Reshaping an antibody against a bacterial sigma factor

The target, a sigma factor from Lactococcus lactis subsp. cremoris or one domain of it: MVNLKEYENKVNDYAIEITKYLISRGSQLIDAEDAVQDTLVKILSLDIFIEPDKLRAFMYRTSIRTYINSYNRSKHYQKIIANCKMKLATLRE

The starting antibody Fv: VH: EVKLEESGGGLVQPGGSMKLSCVASGFTLGFLFANWVRQSPEKGLDWVAEIMPKALGGVTHYAESVKGRFTISRDDSKNSVYLQMNNLRPEDTGIYYCTPDDFILEYWGQGTLVTVSA VL: DVVMTQTPLSLPVSLGDQASISCRSSQSLLGSDGYSYLHWFLQKPGQSPKLLIYKASERASGVPERFSGSGSGTDFTLKISRVEAEDLGVYFCSQNLFTPQTFGGGTKLEIK

The two are predicted to dock like this:
């Protein structure tokens, strides 16, 4: 079992880091915050243990997935582009 | 056209070294997590290593069976990912695939065969 | 690591039969976005794996409607409503919610 306070500190630090990253790649602030918040809820539910050395990668991957899935829904109300190949990469250009 | 092409495999003796390459076309690999996955008759599909985008710190993770012997790296200017394999063992034998993150799930390259045999 | 357990290991069928393959994960694969990050692949002899179903139930481009995926969380099923000769091969489930990405042991769909 990891030190809970140290773990929470890392989670908070990474949440800030990821929010800034998404904004730097073209996300609007509220969309970036929503994506990161959804990730925080998942981690802090206590049903998922992520080894500390894998936490950063997990939080980035999960937040980017949430952002991309949310972005696609807002652009395509009646279609599901389920495999959103390169959408995040395309948005950065 | 989206394409992944693995190369650099071949026959090598135990204790030897080899470097695998994966070149992507039709998308920018530098924005994605990238993985090496291998396939053998004995173990099936077996994850080897991952690397995060450099913009996200370029953090790497390795399967315990290869830690200390293999190094994953990326060169975004060449849209490529690499796997340096040292101190190779017979159990490393397999077909090695480069598998990017979620956004390219439907695209697997042909793989590159690595055979470690005396 | 997330353990992926596929059953059966071998599934003999006659052409036109329905086939059903099970995949179970040791942890929930339900992401914070509401999708389960469980994917199905078919590998024919001498070929690379090909994506059939992603995120538990979404058919990949060009995959016939006779393939369907279902399930959420830890229990997943791939169904083929009428097996054709081109469907023969080895089916794998995989998860990529957690690092490391992990794979089921495979199910060989073969003619009786």
């Amino acid at each position: 079992m990891v030190n809970l306070k140290e773990y929470e500190n890392k989670v908070n630090d990474y949440a800030i880091e990821i929010t800034k990253y998404l904004i730097s790649r073209g996300s609007q602030l509220i969309d970036a915050e929503d994506a990161v918040q959804d990730t925080l809820v998942k981690i802090l539910s206590l049903d998922i243990f992520i080894e500390p050395d894998k936490l950063r990668a997990f939080m980035y991957r999960t937040s980017i997935r949430t952002y991309i899935n949310s972005y696609n829904r807002s652009k395509h109300y009646q279609k599901i582009i389920a495999n959103c190949k390169m959408k995040l990469a395309t948005l950065r250009e | 056209e989206v394409k992944l092409e693995e190369s650099g495999g071949g026959l090598v003796q135990p204790g030897g070294s080899m470097k695998l390459s994966c070149v992507a076309s039709g998308f920018t690999l530098g924005f994605l997590f990238a993985n090496w996955v291998r396939q053998s008759p004995e173990k099936g599909l077996d994850w080897v290593a991952e690397i995060m985008p450099k913009a996200l710190g370029g953090v790497t993770h390795y399967a315990e069976s290869v830690k200390g012997r293999f190094t994953i790296s990326r060169d975004d200017s060449k849209n490529s990912v690499y796997l340096q394999m040292n101190n190779l063992r017979p159990e490393d034998t397999g077909i090695y695939y480069c598998t990017p993150d979620d956004f390219i799930l439907e695209y697997w390259g042909q793989g590159t065969l690595v055979t470690v045999s005396a | 690591d997330v353990v992926m357990t596929q059953t059966p290991l071998s599934l003999p069928v006659s052409l036109g039969d329905q086939a059903s393959i099970s995949c179970r994960s040791s942890q929930s694969l339900l992401g914070s976005d509401g999708y389960s990050y469980l994917h199905w692949f078919l590998q024919k002899p001498g070929q690379s794996p090909k994506l059939l179903i992603y995120k538990a139930s979404e058919r990949a481009s060009g995959v016939p409607e006779r393939f369907s995926g279902s399930g959420s969380g830890t229990d997943f099923t791939l169904k083929i409503s009428r097996v054709e000769a081109e469907d023969l091969g080895v089916y794998f489930c995989s998860q990529n919610l957690f690092t490391p990405q992990t794979f089921g042991g495979g199910t060989k769909l073969e003619i009786k």

The site is largely helical. The target presents basic residues (Lys42, Lys54, Arg61, Arg65), a polar stretch around Thr66 and Asn69, and nonpolar surface around Tyr21, Tyr60 and Phe58. Antibody residues are marked HC for the heavy chain or LC for the light chain, and unmarked residues belong to the target. Numbering runs sequentially along each chain. Every structure and every change in binding described here is a prediction, and nothing has been measured.

The starting antibody is the first incumbent, the best design so far, on which each new design is built and against which it is judged. With HC Glu50→Gln and HC Asp102→Gln, predicted affinity falls. The original acids form salt bridges with Arg61 and Arg65 respectively, and the variant cannot be placed reliably on the target. Neutral amides probably serve these arginines less well, though the two losses cannot be separated.

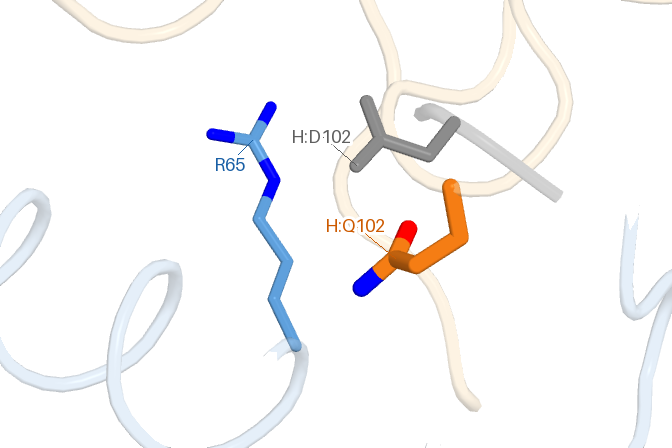
HC Asp102→Gln beside Arg65, overlaid on the incumbent's pose, with the old side chain gray, the new one orange and the target blue. Dashes in these pictures mark polar contacts in a single prediction; the description keeps to bonds found in a majority of the models.

Combining LC Leu30→Val, LC Asp33→Gly and LC Lys55→Tyr gives a poorer predicted binder. In the incumbent, the LC Leu30 backbone hydrogen-bonds to Lys42, LC Asp33 rests against Thr66, and both LC Asp33 and LC Lys55 hydrogen-bond to Asn69. The new binding geometry is uncertain, so disruption around Asn69 is only a plausible cause.

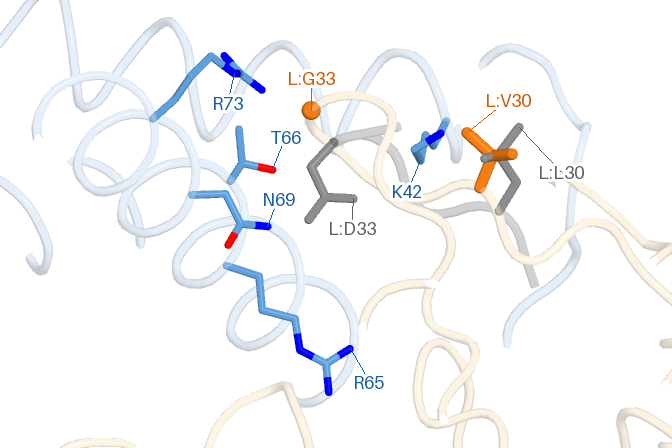
LC Asp33→Gly and LC Leu30→Val with Lys42, Arg65, Thr66, Asn69 and Arg73.

The pair HC Asp101→Phe and LC Leu97→Ile is predicted to weaken binding. The first substitution removes an acid paired with Arg61, and the second reshapes a side chain lying against Phe58. No dependable complex emerges. Trading a charge for a bulky ring is the more drastic chemistry, but either change could be responsible.

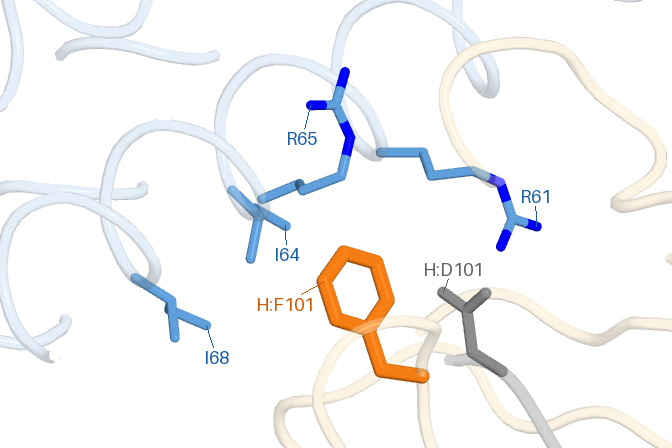
HC Asp101→Phe among Arg61, Ile64, Arg65 and Ile68.

With HC Tyr107→Gln, LC Thr99→Arg and LC Pro100→Gly, predicted affinity falls. HC Tyr107 has no stable contact, and LC Pro100 only grazes Lys54, but LC Thr99 hydrogen-bonds to Arg61 and, through its backbone, to Lys54. The variant's placement is unresolved. An arginine may be repelled by these basic neighbours, and glycine may loosen the loop.

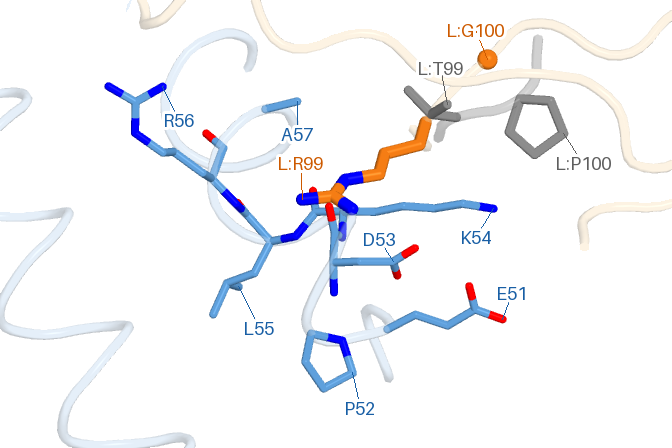
LC Thr99→Arg and LC Pro100→Gly near Asp53, Lys54 and Arg56, overlaid on the incumbent's pose.

Introducing HC Ala55→Pro and LC Ser32→Ala is predicted to strengthen binding. In CDR-H2, the proline lies against Tyr21, which alanine scarcely reaches. In CDR-L1, LC Ala32 gives up serine's contact with Asp38 and hydrogen bond to Thr66, and leans on Lys42. Better nonpolar contact at either place could explain the gain. Both substitutions are carried forward.

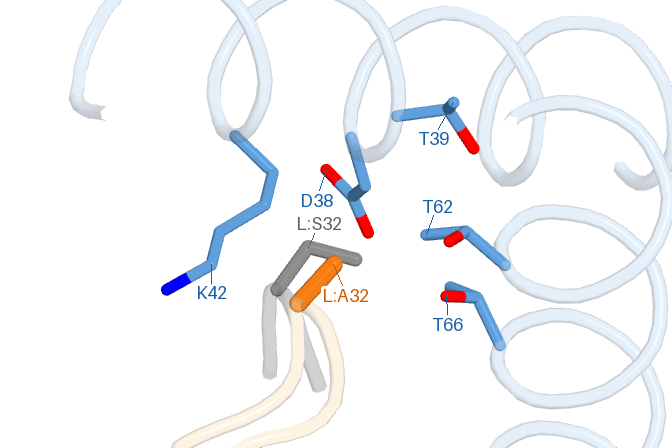
LC Ser32→Ala with Asp38, Thr39, Lys42, Thr62 and Thr66.

A design bearing HC Leu56→Phe, HC Asp101→Glu and LC Tyr35→Arg is a much poorer predicted binder. Beforehand, the leucine sits against Tyr21 and Tyr60, the aspartate pairs with Arg61, and the tyrosine lies on Asn69. Without a trustworthy model of the variant, the bulkier ring, the longer acid and the added positive charge all remain suspects.

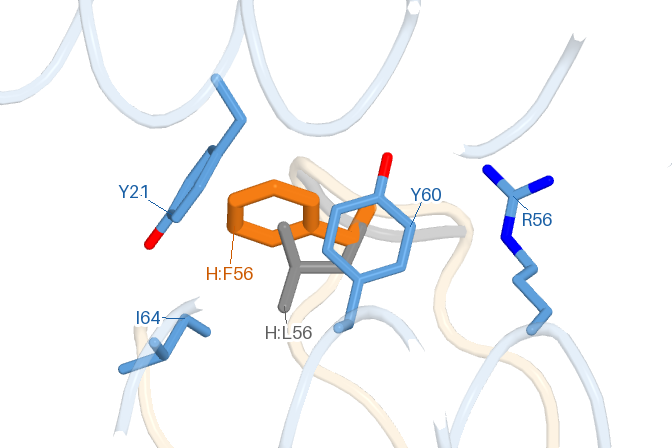
HC Leu56→Phe with Tyr21, Arg56, Tyr60 and Ile64, overlaid on the incumbent's pose.

With HC Leu56→Met, HC Phe103→Val and LC Tyr37→Ala, predicted affinity rises. Methionine keeps leucine's contacts and also reaches Ile64, suggesting that a long, flexible side chain suits this nonpolar patch. The other substitutions shed contacts: HC Val103 leaves Ile68, and LC Ala37 only brushes Arg65 and has no hydrogen bond to Asn69. LC Lys55 also releases Asn69, while LC Asp33 now bonds to it through the backbone and touches Arg65. All three substitutions enter the incumbent, although they need not all be helpful.

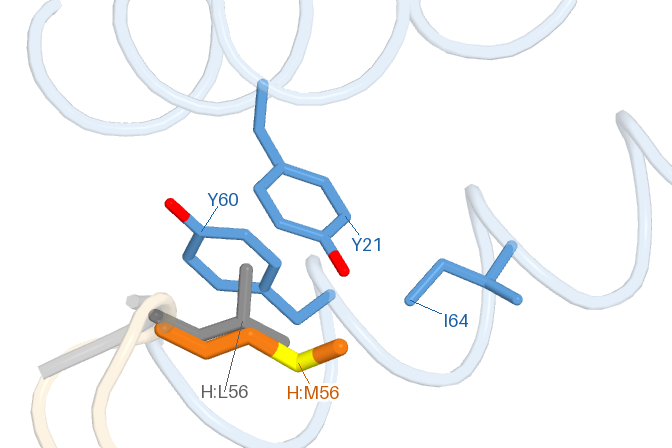
HC Leu56→Met with Tyr21, Tyr60 and Ile64.

Together, HC Phe31→Tyr and LC Asn96→Trp are predicted to weaken binding greatly. Either ring at HC 31 contacts Arg25. LC Trp96 keeps the backbone hydrogen bond to Arg65 but loses the one made by asparagine's side chain, and contacts in CDR-L1 rearrange. Tryptophan may be too bulky here, though the contacts do not account for so large a drop.

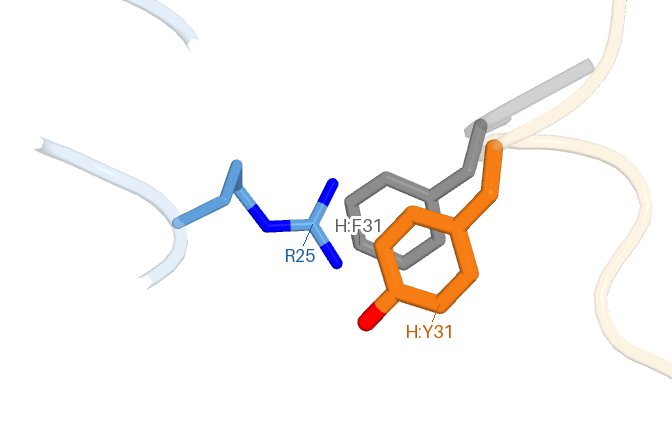
HC Phe31→Tyr beside Arg25.

When HC Glu50→Trp accompanies LC Asp33→Asn, predicted affinity falls steeply. One acid had bridged to Arg61, and the other had lain against Arg65 and Asn69. The variant finds no convincing orientation. As in the first design, removing negative charge opposite a basic surface probably hurts, and tryptophan may add crowding.

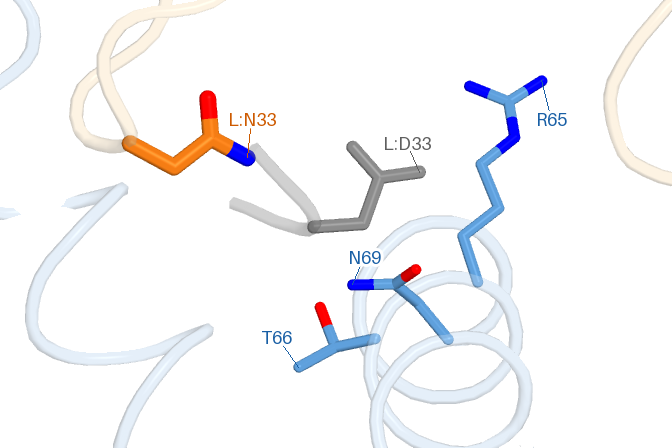
LC Asp33→Asn with Arg65, Thr66 and Asn69, overlaid on the incumbent's pose.

Pairing HC Phe31→Tyr with LC Asn96→His yields a far poorer predicted binder. The original residues contact Arg25 and Arg65 respectively, and the new contacts cannot be assigned. Both designs containing HC Tyr31 also put a ring at LC 96, so either feature could be at fault.

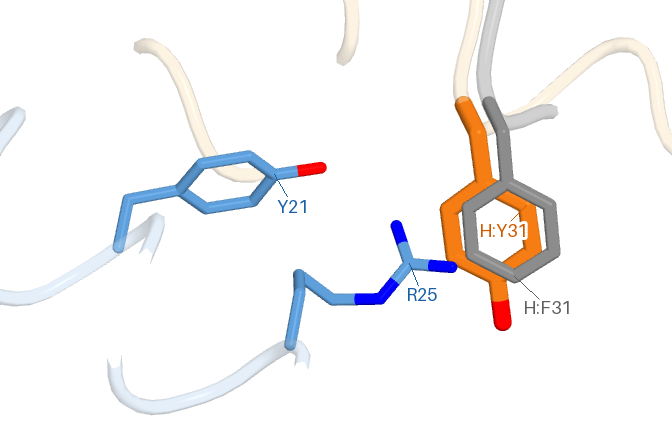
HC Phe31→Tyr with Tyr21 and Arg25, overlaid on the incumbent's pose.

HC Val103→Tyr with LC Ala37→Tyr makes a better predicted binder. Restored LC Tyr37 again lies along Arg65 and hydrogen-bonds to Asn69, and the side chains of LC Asp33 and LC Lys55 recover their bonds to Asn69. HC Tyr103 just brushes Arg65, where valine had no lasting contact. The rebuilt polar network seems the likelier source of the gain, though it is not tested alone. Both tyrosines stay.

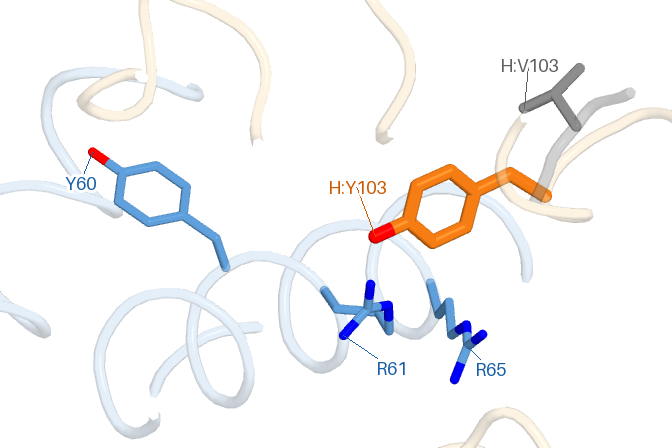
HC Val103→Tyr with Tyr60, Arg61 and Arg65.

With LC Gln27→Val and LC Asn96→Ile, predicted affinity rises. LC Val27 settles against Ile48, which glutamine hardly meets. LC Ile96 keeps the backbone hydrogen bond to Arg65 and replaces the side-chain bond with packing, a reminder that arginine has a nonpolar stem as well as a charged tip. CDR-H3 responds too: HC Tyr103 gains contact with Ile64 and a backbone bond to Arg65, and HC Ile104 meets Ile68. These gains apparently outweigh losing the HC Asp102 salt bridge to Arg65 and the LC Thr99 bond to Arg61. This design becomes the incumbent.

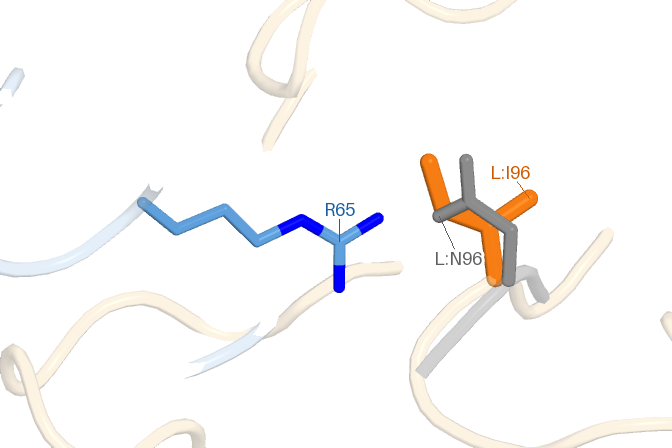
LC Asn96→Ile beside Arg65.

The combination of HC Phe33→Leu, LC Ile96→Val and LC Leu97→Asp is predicted to weaken binding sharply. The antibody shifts on the target. HC Leu33 keeps Arg61 but exchanges Ala57 for Tyr60, LC Val96 loses Arg65 and only skims Arg61, and LC Asp97 leaves Phe58 for a salt bridge with Arg65. HC Met56 also loses Ile64. The new charge pair seemingly cannot make up for the disturbed nonpolar fit.

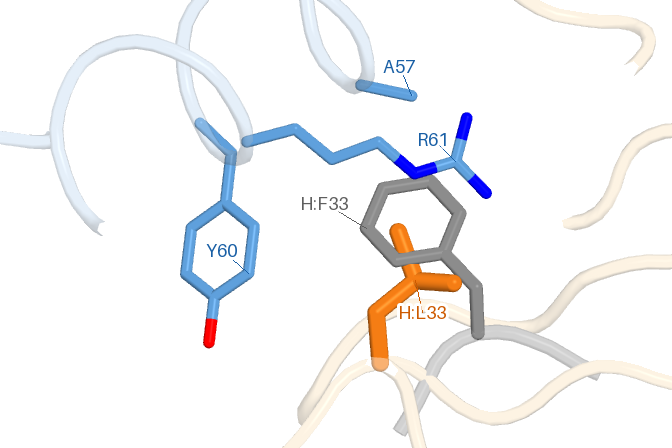
HC Phe33→Leu with Ala57, Tyr60 and Arg61.

After LC Gly31→Asn and LC Ile96→Asn, predicted affinity falls. The glycine grazes Lys42, and its replacement makes only glancing contacts with Lys42, Thr62, Arg65 and Thr66. LC Asn96 regains its side-chain hydrogen bond to Arg65, but neither it nor HC Tyr103 now packs against that arginine, and LC Ala32 loses Lys42. This fits a preference for isoleucine at LC 96, although replacing the glycine may carry its own cost.

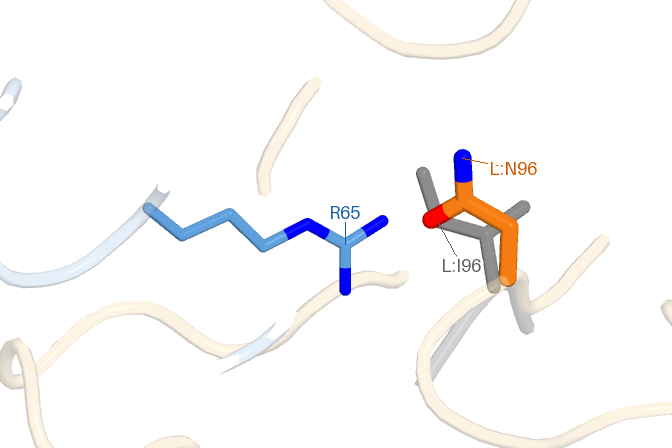
LC Ile96→Asn beside Arg65.

A design with HC Tyr103→Gly and LC Leu97→Phe is a poorer predicted binder. The tyrosine spans Arg61, Ile64, Arg65 and Ile68, whereas glycine scarcely reaches Arg65. LC Phe97 keeps Phe58 and adds Lys42, but LC Val27 and LC Phe98 both lose Ile48. Removing the tyrosine ring is a likely cost, and the larger residue at LC 97 may also displace its neighbours.

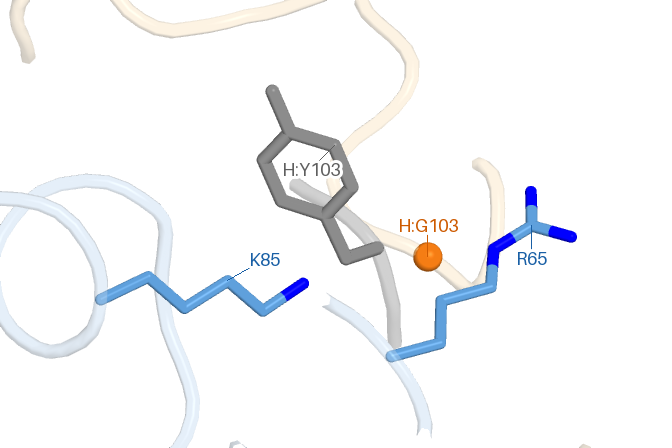
HC Tyr103→Gly with Arg65 and Lys85, the incumbent overlaid on the variant's pose.

With LC Tyr37→Arg and LC Phe98→Leu, predicted affinity falls a long way. The tyrosine had engaged Arg65 and Asn69, and the phenylalanine had covered Leu46, Ile48, Ile50 and Phe58. The modelled complex is too uncertain to read, but repulsion from Arg65 and poorer filling of the hydrophobic patch are both reasonable explanations.

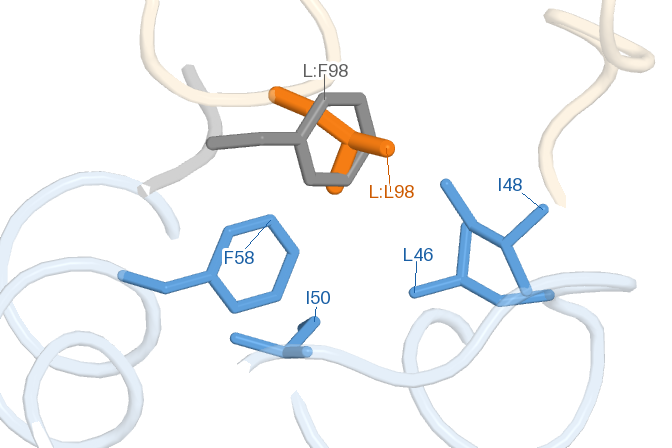
LC Phe98→Leu with Leu46, Ile48, Ile50 and Phe58.

The best design overall is the incumbent established by LC Gln27→Val and LC Asn96→Ile. It also carries HC Ala55→Pro, HC Leu56→Met, HC Phe103→Tyr and LC Ser32→Ala, and it is a far better predicted binder than the starting antibody, with a confidently modelled interface.

Its sequence: VH: EVKLEESGGGLVQPGGSMKLSCVASGFTLGFLFANWVRQSPEKGLDWVAEIMPKPMGGVTHYAESVKGRFTISRDDSKNSVYLQMNNLRPEDTGIYYCTPDDYILEYWGQGTLVTVSA VL: DVVMTQTPLSLPVSLGDQASISCRSSVSLLGADGYSYLHWFLQKPGQSPKLLIYKASERASGVPERFSGSGSGTDFTLKISRVEAEDLGVYFCSQILFTPQTFGGGTKLEIK

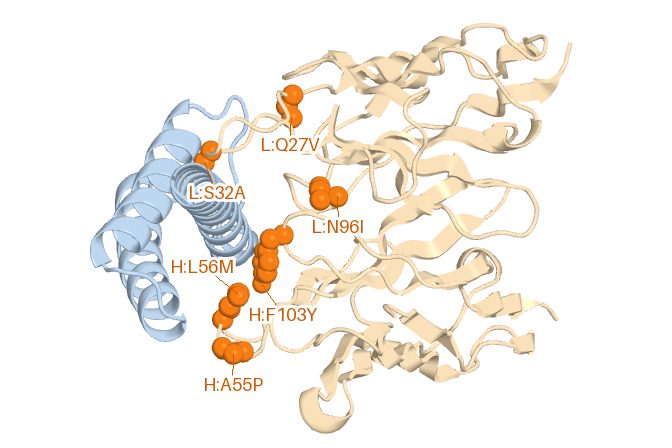
The whole final complex, with the target pale blue, the antibody pale orange and the side chains that differ from the start as orange spheres.

The predictions favor a binder that meets Arg61 and Arg65 with both charge and packing. In the best design, the acids HC Glu50 and HC Asp101 pair with Arg61 and Arg65 respectively, the latter having changed partner since the start. Aromatic HC Phe33 and HC Tyr103 and aliphatic LC Ile96 lie against the same arginines. Nearby, Asn69 takes hydrogen bonds from the polar side chains of LC Asp33, LC Tyr37 and LC Lys55.

Around this centre, the predictions favor fitted nonpolar side chains: flexible HC Met56 for Tyr21, Tyr60 and Ile64, small LC Ala32 beside Lys42, and LC Val27, LC Leu97 and LC Phe98 for the patch formed by Leu46, Ile48, Ile50 and Phe58. They disfavor designs that remove interface acids, add arginines opposite this basic surface, shrink the rings at HC 33 or LC 98, or combine a ring at LC 96 with HC Tyr31. Because every substitution is tested in company, these preferences are firmer for combinations than for any single residue.